The target is a bacterial protein annotated as 2,4-dihydroxyhept-2-ene-1,7-dioic acid aldolase, and the chain studied may be a single domain of it. The site spans helices, loops and part of a strand, mixing hydrophobic and charged side chains.

Target sequence: MTESRAVVGTPHASRYLQQLCKHWAHRFETEFSPTDARIALPLGETRLSASAETLTIDLTAQDAASLPDLRDVVVRHIERFAFRETLRFDWT

Starting binder, a 117-residue nanobody: QWQLVESGGGLVQAGGSLRLSCTASGFTLSDYINGWYRQTAGNEREWVAFILKHGITSYADSVKGRFTISRDNAKNTVYLQMNSLKPEDTAVYYCAALDLTDLDGSWGQGTPVTVSS

Predicted complex (target, then binder):
Amino acid sequence: MTESRAVVGTPHASRYLQQLCKHWAHRFETEFSPTDARIALPLGETRLSASAETLTIDLTAQDAASLPDLRDVVVRHIERFAFRETLRFDWT
Amino acid sequence: QWQLVESGGGLVQAGGSLRLSCTASGFTLSDYINGWYRQTAGNEREWVAFILKHGITSYADSVKGRFTISRDNAKNTVYLQMNSLKPEDTAVYYCAALDLTDLDGSWGQGTPVTVSS
């Protein structure tokens, strides 16, 4: 499988989306607004959507072997920004 | 110490070719994502090509079909073969080795490439 999605409950989705994009924008191709983002990582593409109560994360890995690493690096960075809450990533 | 050393840059006519090399010391390149970035005067550094640990490659649209990234594990060296060079390819080229934890890592000092018309 090369694709995976998580829907994360948080009232701070737009903040995390923008923090992630600003962190990577000087190193990787990144486009974002307060509600939508695309980041081209070496492991694959990360798309984010923010609503008032959810952060949706869509991953498309370069190949099946890259998908676990892509999940891990994205989760790790979002958790770093979300130091005041515990997030639950329900991957499908 | 962990070091990346780029070489192979220089002056070349448009339509020509260069091969850049980047040799690592102090660590094994193939344990990391290897890549090439470039920077033109007055602009931010942009990615050019990546090669993953298991050998999958990716390229920026502006260089697809002209540039090829490869790795020689026995020499602990990553290469960028640059063909059909254009004046727009003029930049300082940097080698990078990125870990999977943070997609961050080590950079070389850069090798300048000038493509004249």

Every structure and outcome described here is computed rather than measured. Numbering is sequential along each chain, not by an antibody scheme, and residues belong to the binder unless assigned to the target.

In the starting model, I33 of CDR1 and F50 and L52 of CDR2 gather around target P42, while CDR3 reaches target R27, F28, V73, R76 and R80. Each candidate is built from, and compared with, the current lead, which is initially this design.

## Candidate 1

With T101->Y, the modelled complex seems more loosely bound. The tyrosine adds contact with target D72 and V73, but the backbone hydrogen bond to target R76 disappears, as does the salt bridge from D102 to target R80. L98 and L103 also leave target F28, suggesting that the ring shifts CDR3.

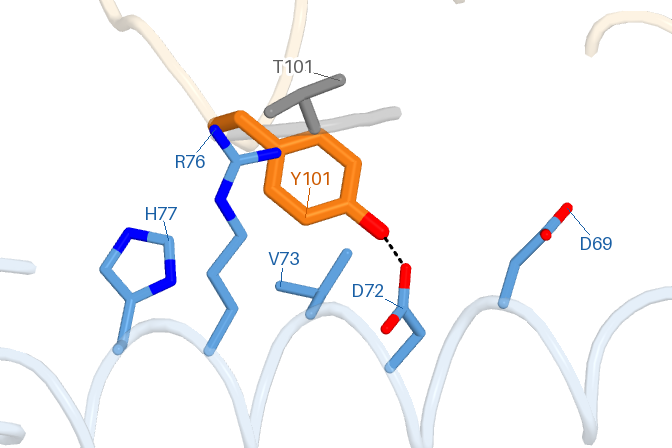
T101->Y near target D72, V73 and R76, with the old side chain gray, the new one orange and target residues blue. These views use one predicted model apiece and draw its polar contacts as dashes; the description keeps to bonds found in a majority of the models.

## Candidate 2

The predicted outcome of F50->I and L52->K is a large loss of engagement. No reliable binding mode emerges. Both original residues covered target P42, so removing an aromatic ring and adding a charge probably spoils a nonpolar fit.

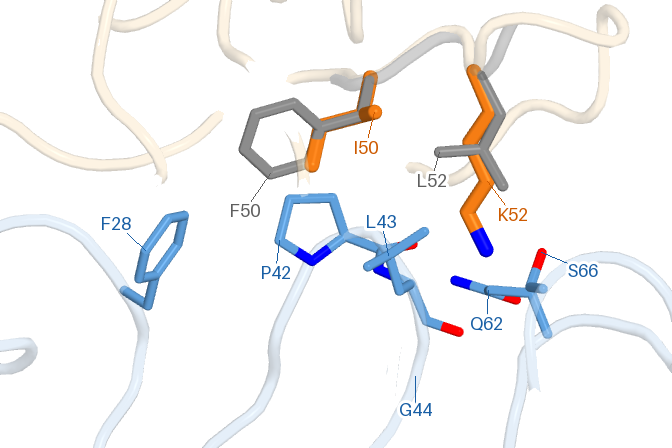
F50->I and L52->K, overlaid on the earlier pose, near target F28, P42 and Q62.

## Candidate 3

The binder is changed by T101->Y and L103->I, and severe impairment is predicted. Its placement becomes uncertain. L103 had nestled against target F28, L41 and V73. Since T101->Y alone costs less, the branching of isoleucine near the backbone may fit poorly here.

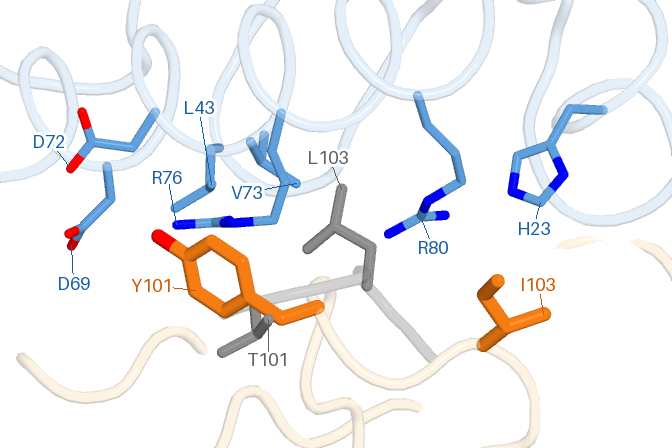
T101->Y and L103->I, superposed on the earlier pose, beside target V73 and R76.

## Candidate 4

The variant carrying I56->N, T101->L, L103->Y and G105->Y is predicted to be strongly affinity-lowering. Tyrosine may be too bulky for the leucine's place beside target F28, but four replacements and an uncertain structure leave the cause open.

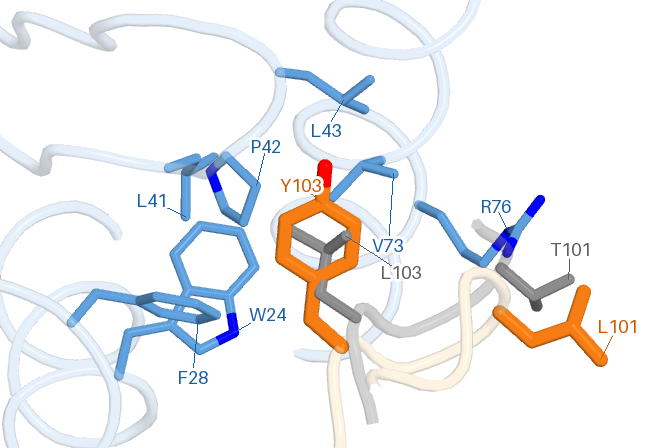
L103->Y and T101->L near target F28, L41 and R76.

## Candidate 5

With L52->W and D102->Q, the computed complex seems far looser. Its geometry is unreliable. Tryptophan could crowd target P42 and Q62, while neutral glutamine cannot retain the salt bridge to target R80.

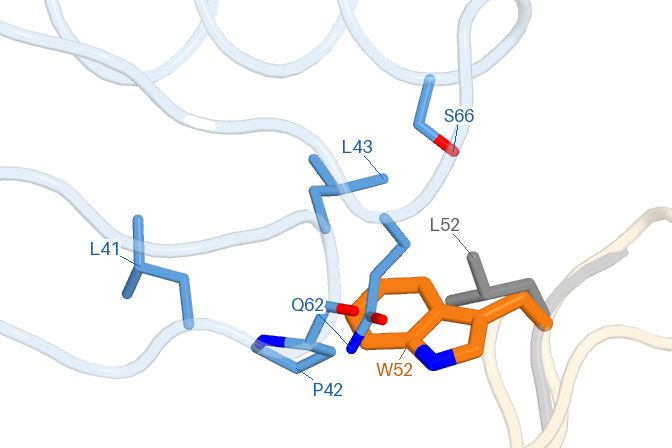
L52->W, overlaid on the earlier pose, beside target P42 and Q62.

## Candidate 6

The predicted outcome of T101->R and G105->P is improved engagement, and both are carried forward. Proline rests against target R27, which glycine only grazed, and may also stiffen CDR3. R101 keeps the backbone hydrogen bond to target R76, although it brings two positive charges together. Neither replacement can be credited alone.

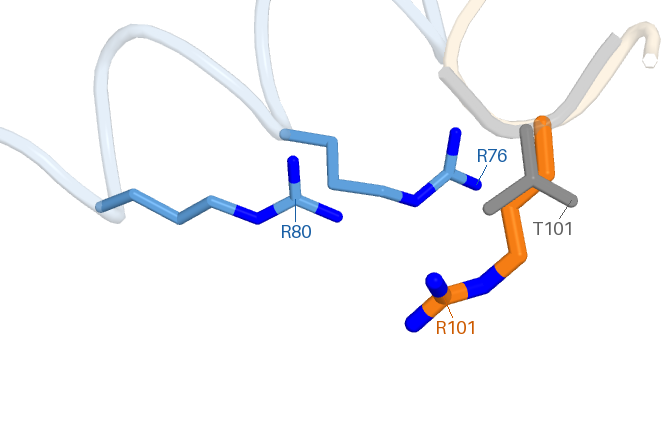
T101->R beside target R76 and R80.

## Candidate 7

The binder receives H54->N, R101->D, L103->W and P105->Y, and modelled binding is greatly impaired. No convincing arrangement is found. Aspartate might complement target R76, but the larger rings could disrupt packing at target F28 and R27.

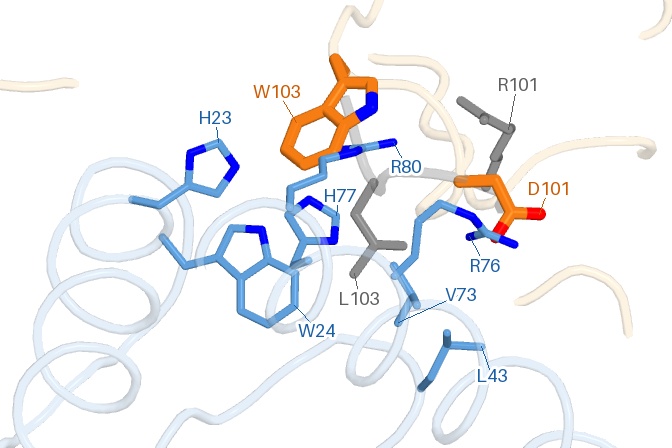
L103->W and R101->D, placed on the earlier pose, near target W24, V73 and R76.

## Candidate 8

The combination of H54->L, I56->R, L100->R and P105->E is computed to lower affinity sharply. The new contacts cannot be trusted. Leucine cannot reproduce the histidine's hydrogen bond to target D63, and the proline against target R27 is gone, so either loss may contribute.

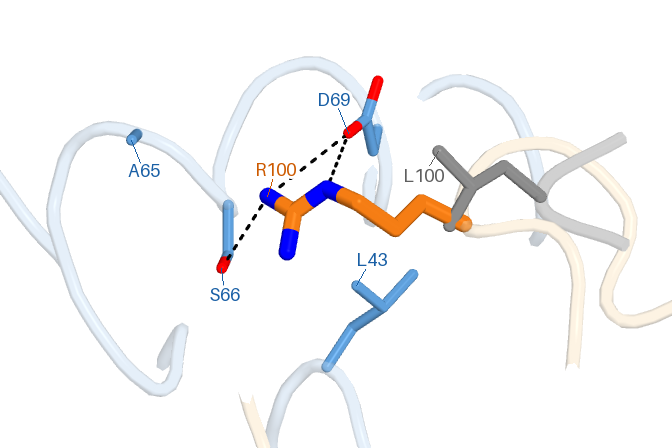
L100->R near target L43 and D69.

## Candidate 9

With L52->F and L103->S, the predicted complex seems much more loosely bound. The binder finds no clear orientation. Small, polar serine probably leaves target F28, L41 and V73 poorly covered, though the phenylalanine may share responsibility.

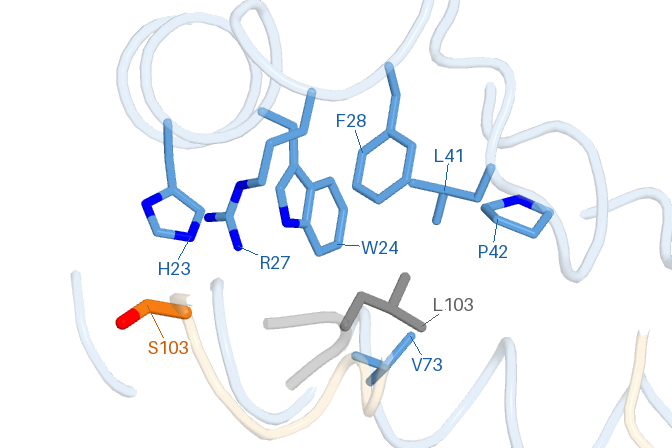
L103->S, overlaid on the earlier pose, facing target F28, L41 and V73.

## Candidate 10

The computed outcome of I33->V is a loss of engagement. One carbon shorter, valine still meets target P42 but no longer reaches target L43, and the salt bridge from D102 to target R80 also goes. The extra reach of isoleucine appears useful.

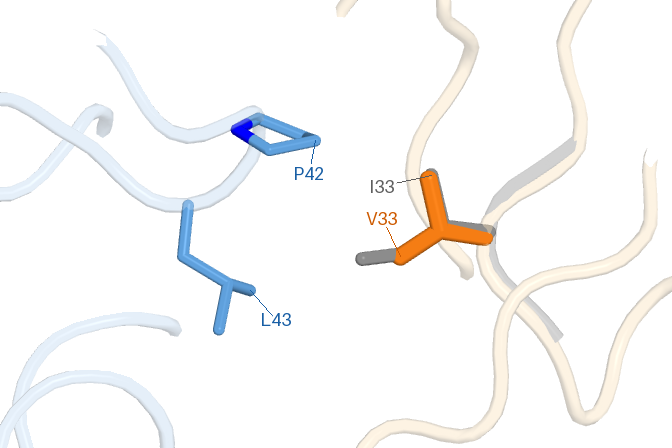
I33->V beside target P42 and L43.

## Candidate 11

The binder is changed by L103->H and D104->Y, and marked impairment follows in the prediction. H103 hydrogen-bonds to target R27 and R80 but gives up the leucine's hydrophobic packing. Y104 loses the salt bridge to target R27 and finds no lasting partner. The new polar contacts apparently cannot compensate.

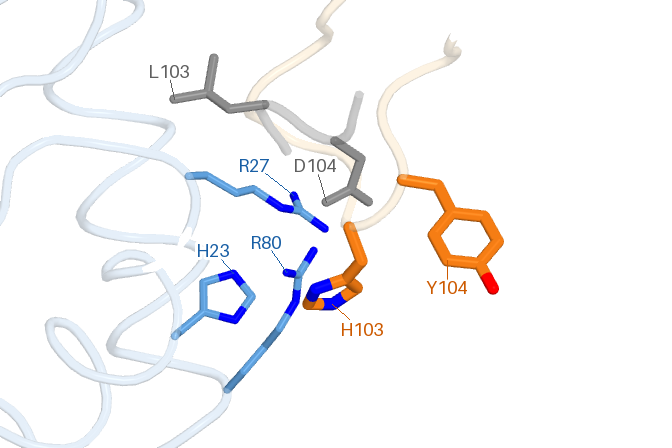
L103->H and D104->Y near target R27 and R80, with the old binder superposed on the new pose.

## Candidate 12

The variant with L52->T and I56->Y is modelled as strongly affinity-lowering. Threonine only brushes target P42, where leucine sat firmly. Y56 settles against target D63 while H54 loses its hydrogen bond there, suggesting that one contact displaces another.

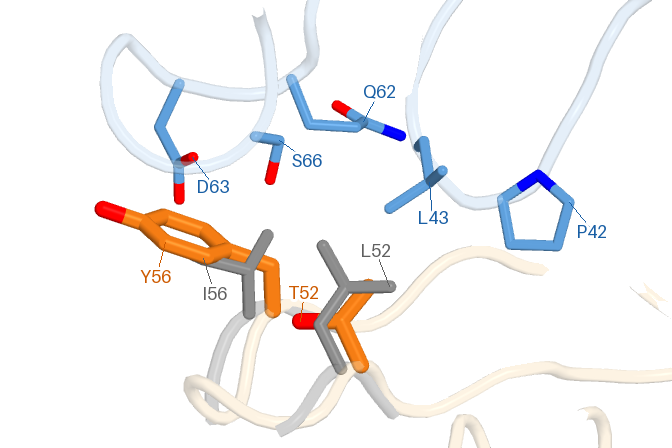
L52->T and I56->Y near target P42, Q62 and D63.

## Candidate 13

With I33->T, L100->Y, D102->E and D104->N, predicted binding is far weaker. No dependable structure results. Plausible costs include a polar threonine against target P42 and L43, and removal of the charge that paired with target R27.

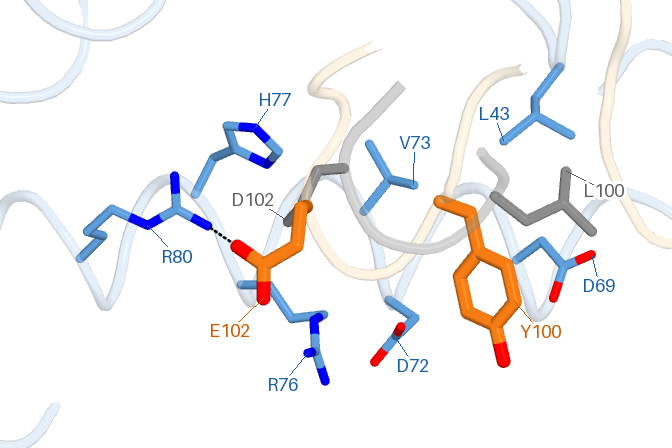
L100->Y and D102->E near target L43, D69 and R80.

## Candidate 14

The predicted outcome of L100->Y alone is an improvement, and it joins the current lead. Leucine only skimmed the surface, whereas tyrosine lies against target L43 and D69. A ring with a polar tip plausibly suits this mixed patch, and the loss in candidate 13 probably depends on its other replacements.

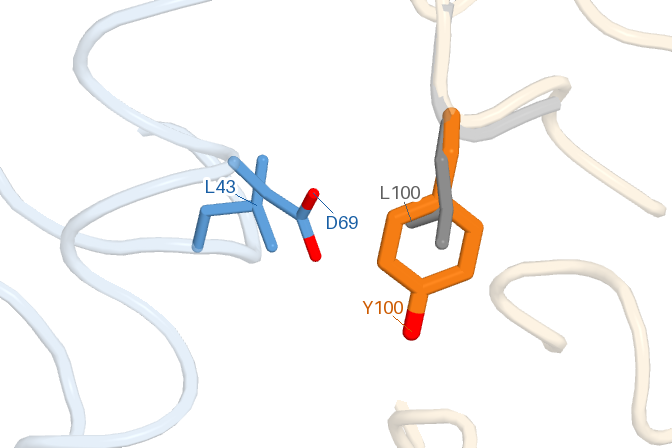
L100->Y beside target L43 and D69.

## Candidate 15

The binder takes F50->R and I56->N, and computed binding is heavily impaired. Arginine retains target P42 but loses target F28, while asparagine loosens contact with target D63. Framework residues Y37 and E44 also lose hydrogen bonds to target R27 and H26, respectively. As in candidate 2, removing the aromatic ring may unseat the binder.

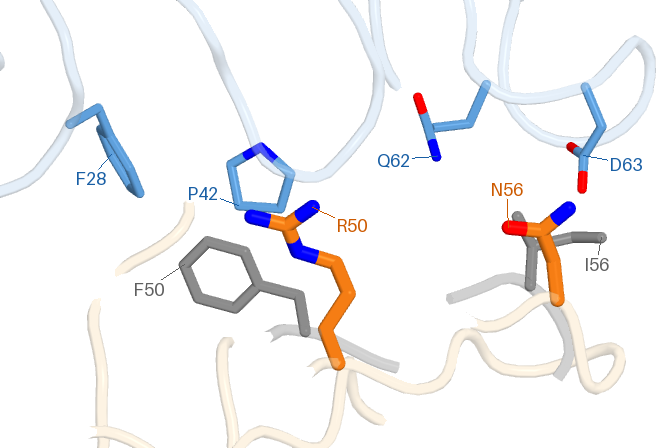
F50->R and I56->N near target F28, P42 and D63.

## Candidate 16

Variant L103->V is predicted to be severely affinity-lowering. Leucine contacts target W24, F28, L41 and V73 in the current lead, whereas valine yields no credible placement. Hydrophobicity alone seems insufficient: a need for leucine's length and shape would fit every replacement tried here.

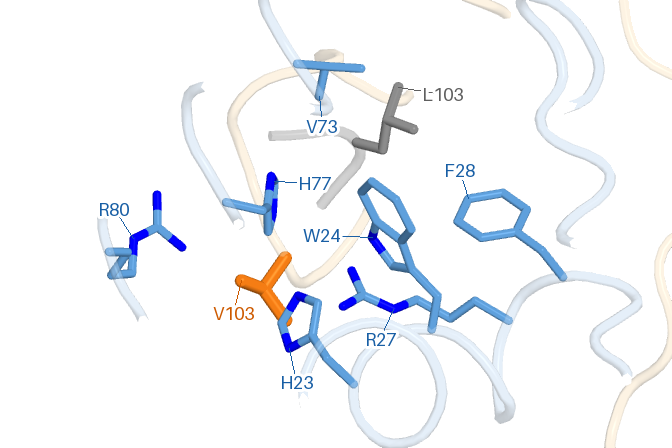
L103->V, set on the earlier pose, near target W24, F28 and V73.

## Candidate 17

With I33->R and D102->S, the modelled complex seems far more loosely bound. Its arrangement is unresolved. Serine could in principle keep the backbone hydrogen bond to target H77, so the likelier difficulty is a long, charged arginine against target P42 and L43.

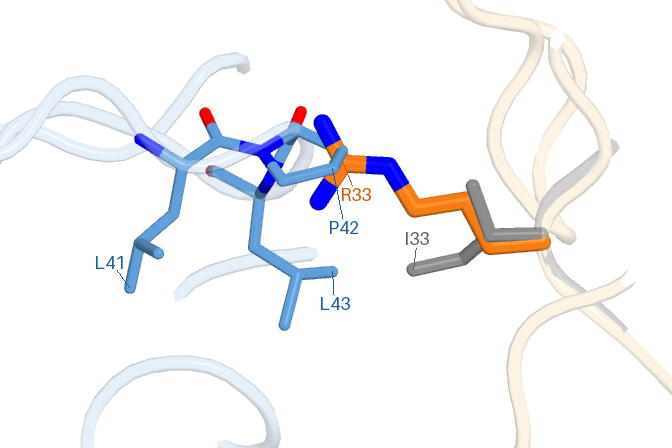
I33->R, overlaid on the earlier pose, beside target L41, P42 and L43.

## Candidate 18

The predicted outcome of H54->G is essentially no change, and the current lead is retained. Glycine gives up a hydrogen bond to target D63 and packing with target D63 and A65. These contacts apparently contribute little overall, perhaps because water serves the aspartate equally well.

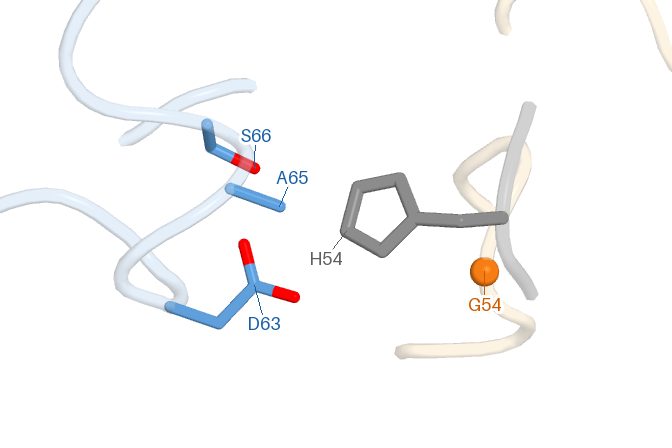
H54->G near target D63 and A65.

## Candidate 19

The binder is changed by L52->I, H54->G, D99->P and D102->T, and predicted binding is enhanced, so all four are kept. I52 holds target P42 and Q62 but loses target L43, and T102 preserves the backbone hydrogen bond to target H77. Neither G54 nor P99 makes a persistent contact. The contacts do not explain the gain, although proline might help preorganize CDR3.

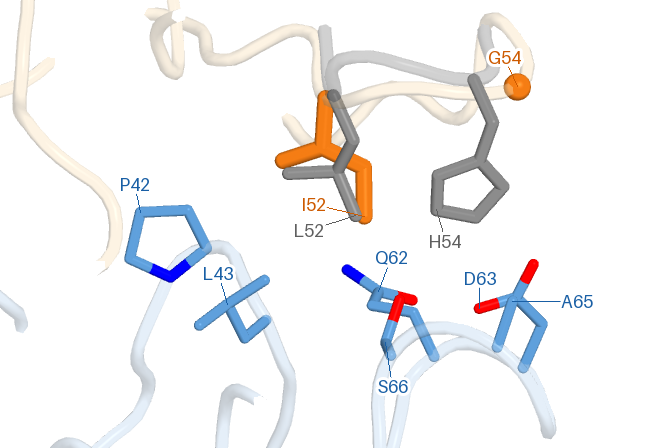
L52->I and H54->G near target P42, Q62 and D63.

## The resulting design

Candidate 19 is the best design overall and is predicted to bind far better than the start. It carries L52->I, H54->G, D99->P, L100->Y, T101->R, D102->T and G105->P.

Final sequence: QWQLVESGGGLVQAGGSLRLSCTASGFTLSDYINGWYRQTAGNEREWVAFIIKGGITSYADSVKGRFTISRDNAKNTVYLQMNSLKPEDTAVYYCAALPYRTLDPSWGQGTPVTVSS

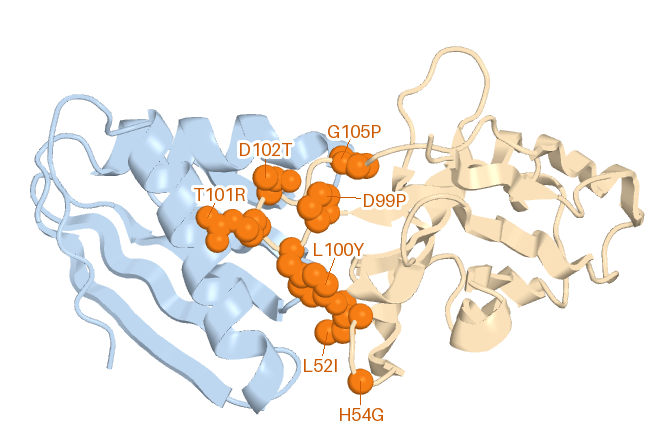
The final complex, with the target pale blue, the binder pale orange and side chains that differ from the start as orange spheres.

The predictions favor a closely fitted hydrophobic centre: L103 against target W24, F28, L41 and V73, I33 across target P42 and L43, and Y100 against target L43 and D69. Single replacements support each of these. Combined replacements also suggest keeping an aromatic F50 over target F28 and P42, leucine or isoleucine at 52, and P105 beside target R27, together with R101 and D104.

Positions 54 and 102 appear more tolerant, accepting glycine and threonine, respectively. The predictions argue against resizing or reshaping L103, shortening I33 and placing tyrosine at 101, and, less directly, against charged or polar side chains at 33, 50 and 52 or large rings at 52. New polar contacts are not expected to repay the loss of central packing.